User: The target is a phage head closure protein from an unclassified Phyllobacterium: MAAAIVDPGSLRHELVLENYAAIGDATGAIELRWTPVARFWGLVEPLATAVRLLGQSELSEATHRVTLRMRRGIVRGMRLRRRGRIYEILSVQELDETGRHLVCQLREETA

The starting binder is a nanobody, numbered sequentially along its chain: DVQLVESGGGLVQPGGSLRLSCAASESIANMNLIAWYRQGPGEQRELVAVIFRGGDIAYADSVKGRFTISRDNAKNMVYLLMSNLRPEDTAVYYCNRGFYPPWGQGTQVTVSS

Here is the predicted structure of the unmutated complex.
Amino acid sequence: MAAAIVDPGSLRHELVLENYAAIGDATGAIELRWTPVARFWGLVEPLATAVRLLGQSELSEATHRVTLRMRRGIVRGMRLRRRGRIYEILSVQELDETGRHLVCQLREETA
Amino acid sequence: DVQLVESGGGLVQPGGSLRLSCAASESIANMNLIAWYRQGPGEQRELVAVIFRGGDIAYADSVKGRFTISRDNAKNMVYLLMSNLRPEDTAVYYCNRGFYPPWGQGTQVTVSS
């Protein structure tokens, strides 16, 4: 099989990677807040597998995937933001053995 | 969904120690963070301690130096070792993987003479 084909120009979605940070206040209390940690280009695509009678409500509820150039520091439980849309990162895998790209499975959060 | 179950609470005298446990239904090695919260009578739930996947740790000032959060990936457990306990530490303690309801039942810690 040929290696996966990625058109570099297709990575047109500007994405903000966010992670939780522990933020302190003047009283000494802390809270978790989403904080931008990186920006990059990727291709966000909806998954066309929503028509399954079994598993859609009991298994991973990935709604989208993103393809992006290889980079470190993306892990499960972070999220991506594009304009007003938020995607939880459910998995991070290399696209193929070349190591040039990552594919992440995403669940879009509703409003 | 990941289930987190709290245990290890009890009645202890001031100055005493307890170790709370947080058992996860899935591997914690893949979780971005686990946090401990507490809620005293009539109070809002407050963040006490957090451990991130990369090992970074943060504590509320009220517990720094007395509480230690740790994780054991092989056992799928996160712990909160509480030392030098004070009456104001009395609360129901909860663990969670971030901001997410539903919350577990929690585990009661009571510090009293």

How does it sit?

Expert: Every structure and outcome here is computed, not measured. The binder's Leu33, Leu47, Val50 and Phe52 cover a target surface formed by Tyr20, Ala21, Ile30, Glu31 and Leu32. In CDR1, Asn30 rests against the target's Arg76, and Asn32 hydrogen-bonds to its Asn19. Binder Glu26 and Arg97 form salt bridges with target Arg76 and Glu88, respectively, while framework Asp61 makes a backbone hydrogen bond with target Gly28.

User: Gly98 in CDR3 grazes the target's Tyr20 and Leu32. How would G98F fare against this starting parent sequence?

Expert: Likely worse. Phe98 only brushes the target's Glu88, and the binder's Arg97 loses its salt bridge there. The ring probably disturbs the loop without finding useful packing.

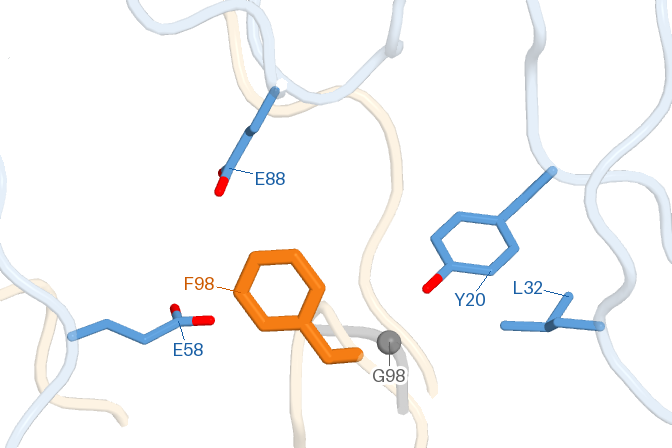
G98F near target Tyr20, Leu32, Glu58 and Glu88, with the old side chain gray, the new one orange and target residues blue. These views use one predicted model apiece and draw its polar contacts as dashes; the description keeps to bonds found in a majority of the models.

User: In CDR2, Val50 lies against target Leu32, and Phe52 against Tyr20 and Ala21. Should I expect V50L+F52Y to boost binding?

Expert: No, expect a steep decline, with no reliable pose predicted. Both side chains grow, which may spoil a close fit, but neither mutation can be blamed individually.

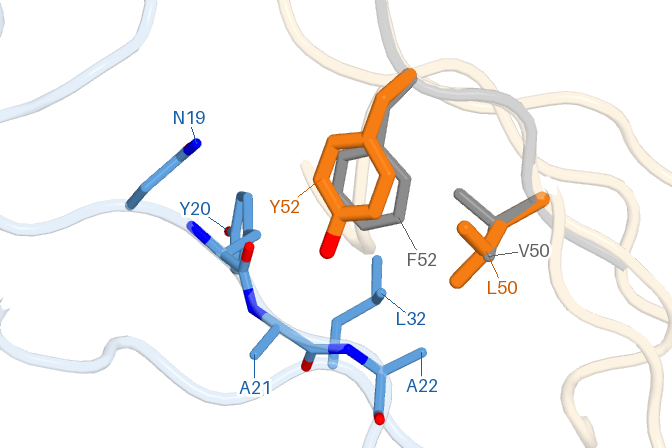
V50L+F52Y overlaid on the parent's pose, beside target Tyr20, Ala21 and Leu32.

User: Ala58 in CDR2 lightly touches the target's Ala22 and Ile30. Is the A58G variant a stronger binder?

Expert: No, it is predicted to bind about as well. Gly58 still skims target Ile30, so the missing methyl group apparently contributes little.

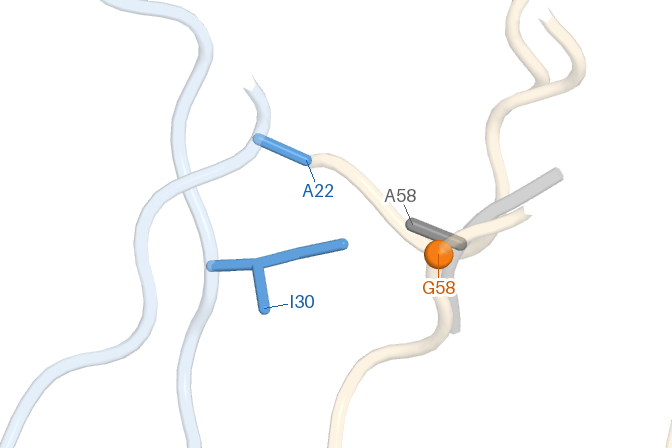
A58G beside target Ala22 and Ile30.

User: Met31 in CDR1 has no consistent contact with the target. Say whether M31L raises binding.

Expert: It does in the prediction, and this becomes the parent sequence. Leu31 packs against the target's Arg76, and the binder's Asn30 and Asn32 both gain backbone hydrogen bonds with that residue's backbone. Leucine probably rests on the arginine's hydrocarbon stem and settles the loop into place.

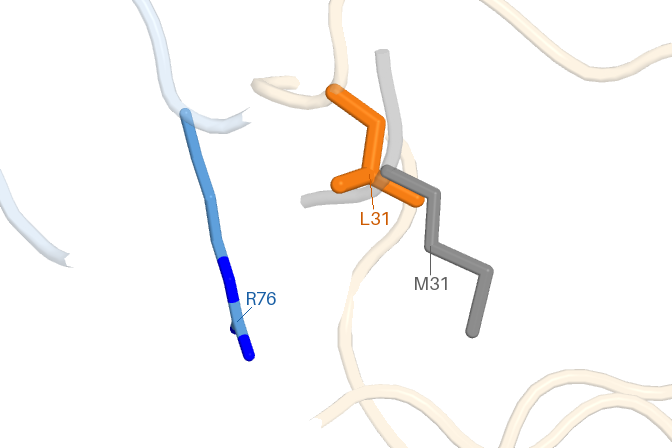
M31L beside target Arg76.

User: Val50 sits against the target's Leu32. Tell me whether V50G gains or loses affinity.

Expert: It loses a great deal of predicted affinity, and no dependable pose emerges. Removing the side chain presumably leaves a hole in the hydrophobic contact. Together with the earlier leucine-containing pair, this suggests valine's size suits the spot.

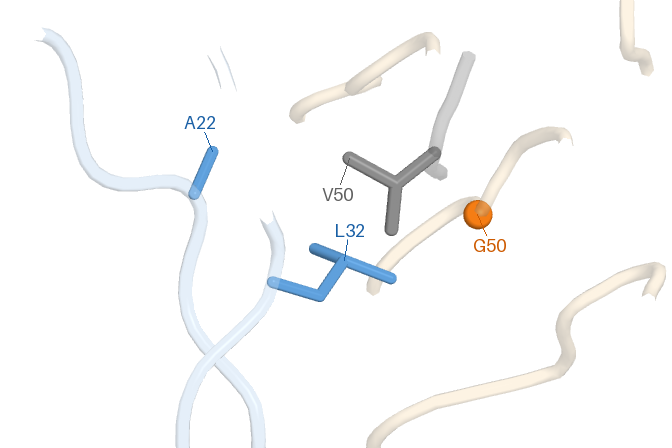
V50G with target Ala22 and Leu32.

User: The binder's Asn32 hydrogen-bonds to target Asn19 and the backbones of Arg76 and Gly77, and lies against Gly77. How would N32K compare with the parent sequence?

Expert: Likely far worse. Lys32 keeps only the packing against target Gly77, and binder Glu26, Asn30 and Leu31 all lose their hold on Arg76. A long, positive side chain seems unable to replace the compact amide, dislodging CDR1.

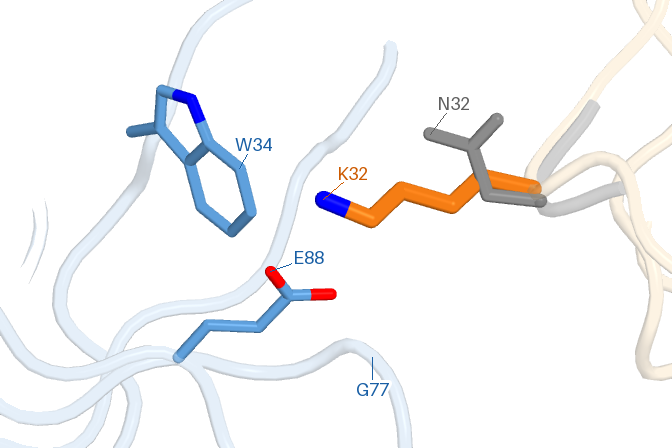
N32K with the old binder overlaid on the new pose, near target Trp34, Gly77 and Glu88.

User: Asn32 has that same network, while Phe99 in CDR3 just brushes target Tyr20. Should I expect a boost from N32A+F99P?

Expert: No, expect no change, so the parent sequence stays. Ala32 retains the backbone bond to target Arg76 and the packing on Gly77, but loses the hydrogen bonds to Asn19 and Gly77. Pro99 packs against target Tyr20 and Leu32. A loss and a gain may be cancelling.

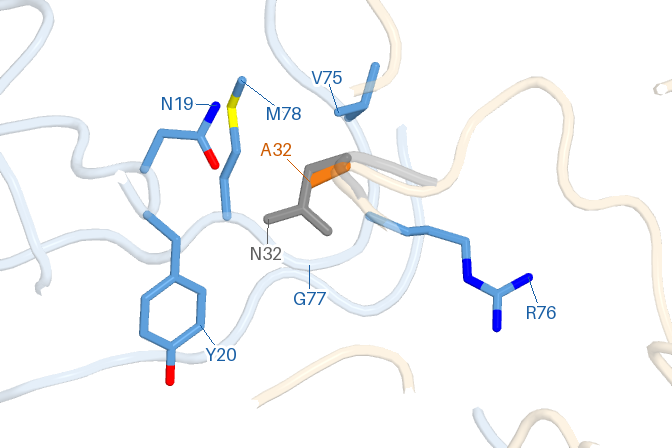
N32A, from N32A+F99P, among target Asn19, Arg76 and Gly77.

User: Phe99 makes only that glancing contact with target Tyr20. Is F99P alone a stronger binder?

Expert: Yes, it is predicted to be stronger, and it joins M31L in the parent sequence. Pro99 sits against the target's Tyr20. Proline pairs well with aromatic rings and may also stiffen CDR3. The comparison implies that N32A offsets this benefit in the previous round.

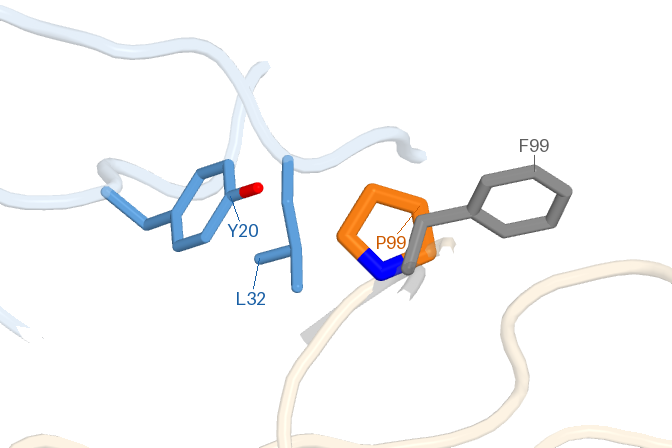
F99P beside target Tyr20 and Leu32.

User: The binder's Asn30 shares a backbone hydrogen bond with target Arg76. Say whether N30Y raises binding.

Expert: It doesn't; it lowers predicted binding. Tyr30 merely grazes target Val75 and Arg76. Binder Leu31 loses its packing, and Asn32 its bonds to the backbones of Arg76 and Gly77. Although the original contact uses the backbone, the side chain probably helps shape the loop.

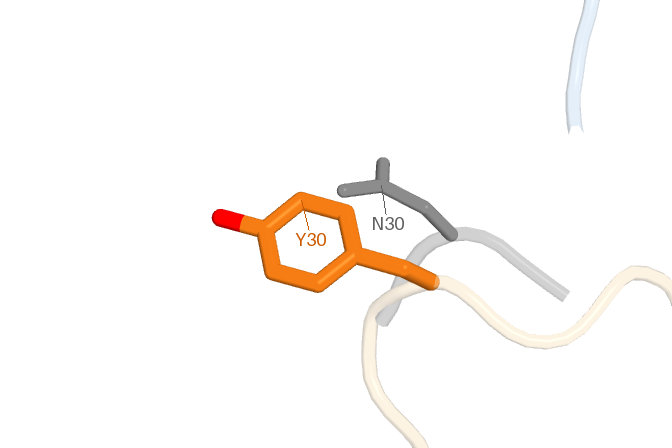
N30Y, with no target residue close enough to be drawn.

User: Ala58 still skims the target's Ala22 and Ile30. Tell me whether A58S gains or loses affinity.

Expert: Neither; predicted affinity is unchanged. Ser58 makes the same faint contacts, and its hydroxyl finds no hydrogen-bond partner on the target.

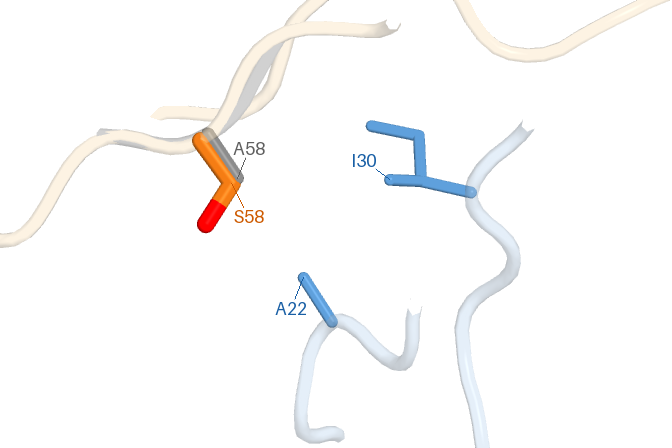
A58S next to target Ala22 and Ile30.

User: Asp56 in CDR2 has no lasting target contact, and Ala58 has its two light ones. How would D56S+A58S fare?

Expert: Likely on par with the parent sequence. Ser56 stays clear of the target and Ser58 behaves as before, so the negative charge at 56 appears dispensable.

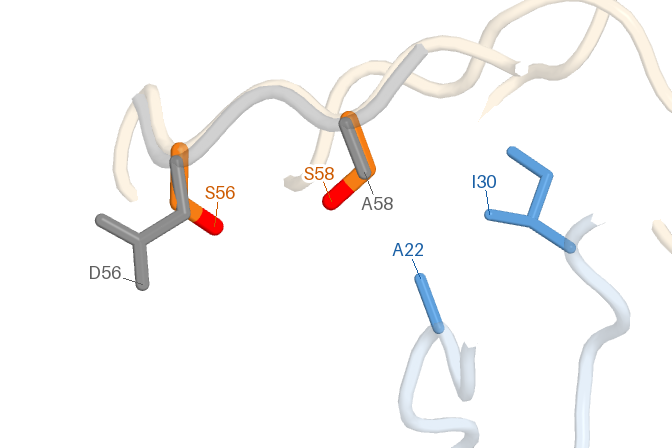
D56S+A58S with target Ala22 and Ile30.

User: Tyr59 in CDR2 brushes target Ile30, and Arg97 in CDR3 now lies near the like-charged target Arg76. Should I expect Y59I+R97Y to boost binding?

Expert: No, expect a decline. Ile59 still brushes target Ile30, binder Ala60 gains packing there, and Tyr97 makes no steady contact. Removing a likely repulsion ought to help, so the contacts don't explain this result or show which mutation is responsible.

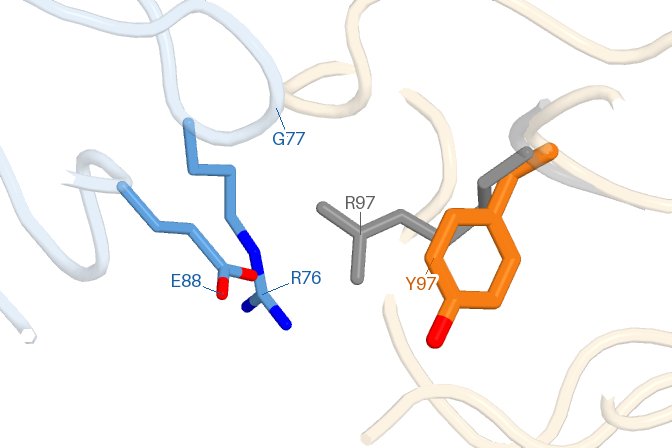
R97Y, from Y59I+R97Y, near target Arg76, Gly77 and Glu88.

User: Phe52 now spans the target's Tyr20, Ala21 and Ala22. Is the F52L variant a stronger binder?

Expert: No, it is predicted to be weaker. Leu52 keeps only a slight touch on target Tyr20. Being hydrophobic is apparently not enough here, as the flat phenyl ring covers a stretch that leucine cannot.

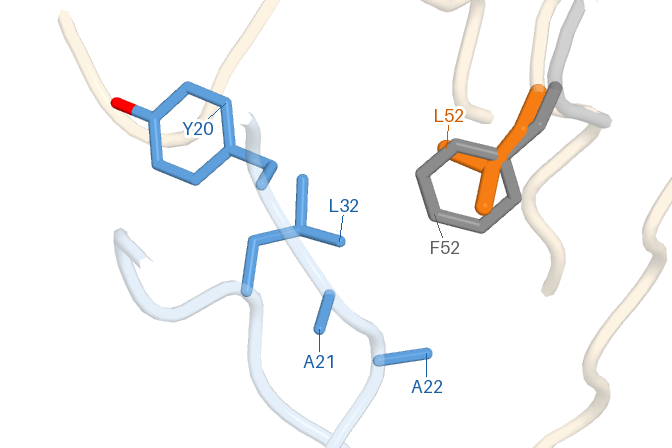
F52L beside target Tyr20, Ala21, Ala22 and Leu32.

User: Gly54 in CDR2 makes no regular contact with the target. Say whether G54D raises binding.

Expert: It doesn't; predicted binding is flat. Asp54 doesn't engage the target either, and its charge probably just faces solvent.

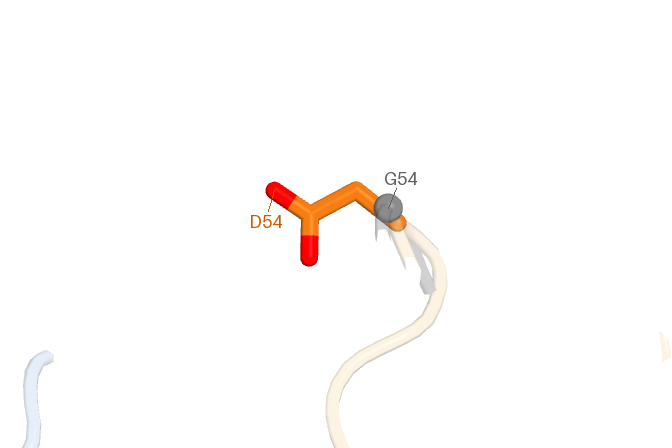
G54D, with no target residue near enough to be shown.

User: Arg53 in CDR2 rests on target Val75, while Pro101 in CDR3 has no steady contact. Tell me whether R53G+P101R gains or loses affinity.

Expert: It gains predicted affinity, and both mutations enter the parent sequence. Gly53 gives up the contact with target Val75. Arg101 forms a salt bridge with target Glu88, although it also approaches the positive Arg107. The bridge is a plausible source of the gain, but neither mutation is tested alone.

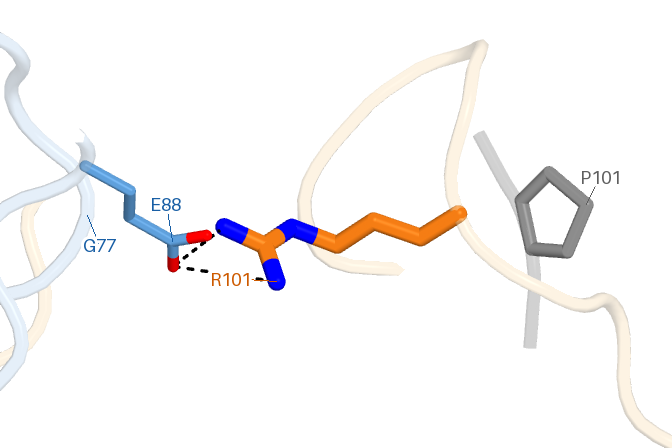
P101R, from R53G+P101R, near target Gly77 and Glu88.

User: Ala58 remains in light contact with target Ala22 and Ile30. Were the binder to carry A58I, how would it fare?

Expert: Likely level with the parent sequence, which stays as it is. Ile58 packs against both target residues, and binder Ala60 also meets Ile30. The added contact brings no predicted benefit. With glycine and serine equally neutral, this looks like a tolerant edge of the interface.

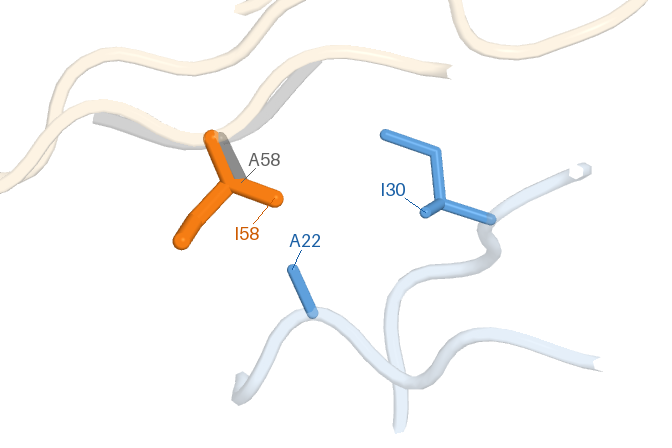
A58I alongside target Ala22 and Ile30.

User: Glu26 in CDR1 forms a salt bridge with target Arg76 but sits near the negative target Glu58. Should I expect a boost from E26K?

Expert: No, expect no change. Lys26 gives up the bridge and only grazes target Ser57 and Glu58. Meanwhile, the backbones of binder Ser27 and Ala29 hydrogen-bond to Arg76, and binder Arg97 no longer lies close to it. These bonds and the eased repulsions may compensate.

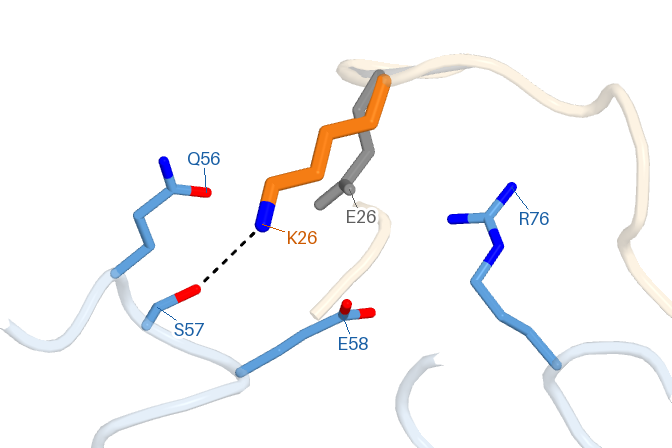
E26K near target Gln56, Ser57, Glu58 and Arg76.

User: The binder's Leu31 lies against target Arg76, and its Asn32 bonds to Asn19, Arg76 and Gly77. Is L31D+N32W a stronger binder?

Expert: No, it is predicted to be much weaker. Asp31 makes a salt bridge with target Arg76, but Trp32 has no stable contact, and binder Glu26 and Asn30 lose their bonds to Arg76. Tryptophan may be too bulky, though the two effects can't be separated. The new bridge apparently cannot replace the lost network.

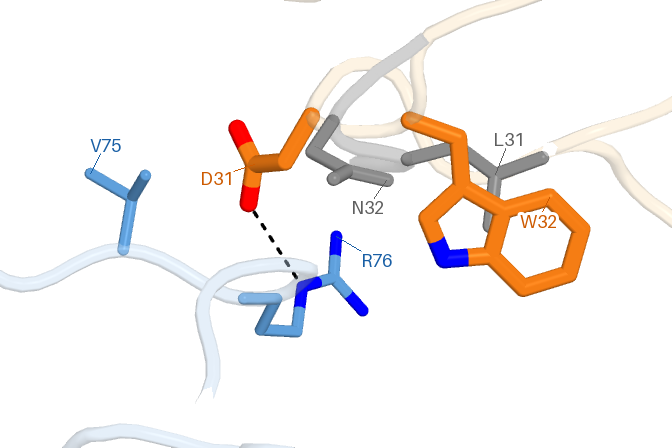
L31D+N32W with the old binder overlaid on the new pose, near target Val75 and Arg76.

User: Asn32 holds those same bonds, and Gly98 skims the target's Tyr20 and Leu32. Say whether N32D+G98K raises binding.

Expert: It doesn't; predicted binding drops. Asp32 keeps the backbone bond to target Arg76 and packs against Arg76 and Gly77, but loses the hydrogen bonds to Asn19 and Gly77. Lys98 bonds to the Gly77 backbone instead and, like binder Tyr100, packs on target Tyr20, while Pro99 loses contact with target Leu32. Aspartate lacks asparagine's side-chain hydrogen-bond donor, which may matter, but lysine could also be unsettling CDR3.

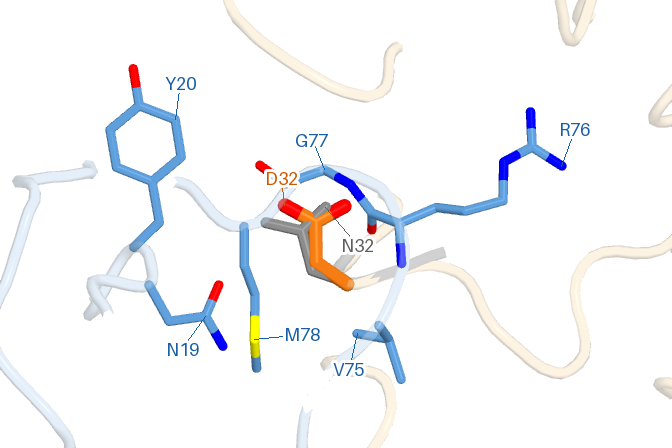
N32D, from N32D+G98K, among target Asn19, Arg76 and Gly77.

User: Which design comes out best overall?

Expert: The one carrying M31L+R53G+F99P+P101R, which has a confidently modelled interface and is predicted to bind far better than the start: DVQLVESGGGLVQPGGSLRLSCAASESIANLNLIAWYRQGPGEQRELVAVIFGGGDIAYADSVKGRFTISRDNAKNMVYLLMSNLRPEDTAVYYCNRGPYRPWGQGTQVTVSS

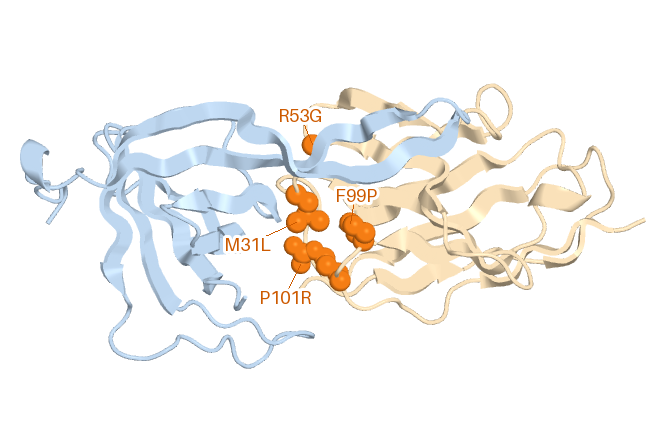
The whole final complex, with the target pale blue, the binder pale orange and side chains that differ from the start as orange spheres.

User: What does this target want from a binder?

Expert: The predictions favor close hydrophobic cover over the target's Tyr20 to Ala22 and Ile30 to Leu32. On the binder, that means a compact valine at 50, a phenylalanine ring at 52 and proline at 99, supported by Leu33 and Leu47, which are never varied.

They also favor a CDR1 fitted to the target's Arg76 and Gly77, with Asn30 making a backbone bond, Leu31 packing against the arginine, and Asn32 providing a small, neutral amide that also reaches target Asn19. Arg101 opposite target Glu88 looks useful, though its evidence is shared with Gly53.

Binder positions 54, 56 and 58 tolerate the substitutions tried, and 26 accepts a charge reversal, all without predicted gain. The predictions argue against shrinking 50 or 52, enlarging both together, placing bulky or charged side chains at 32, and putting large ones at 30 or 98, although some of that evidence comes from paired mutations.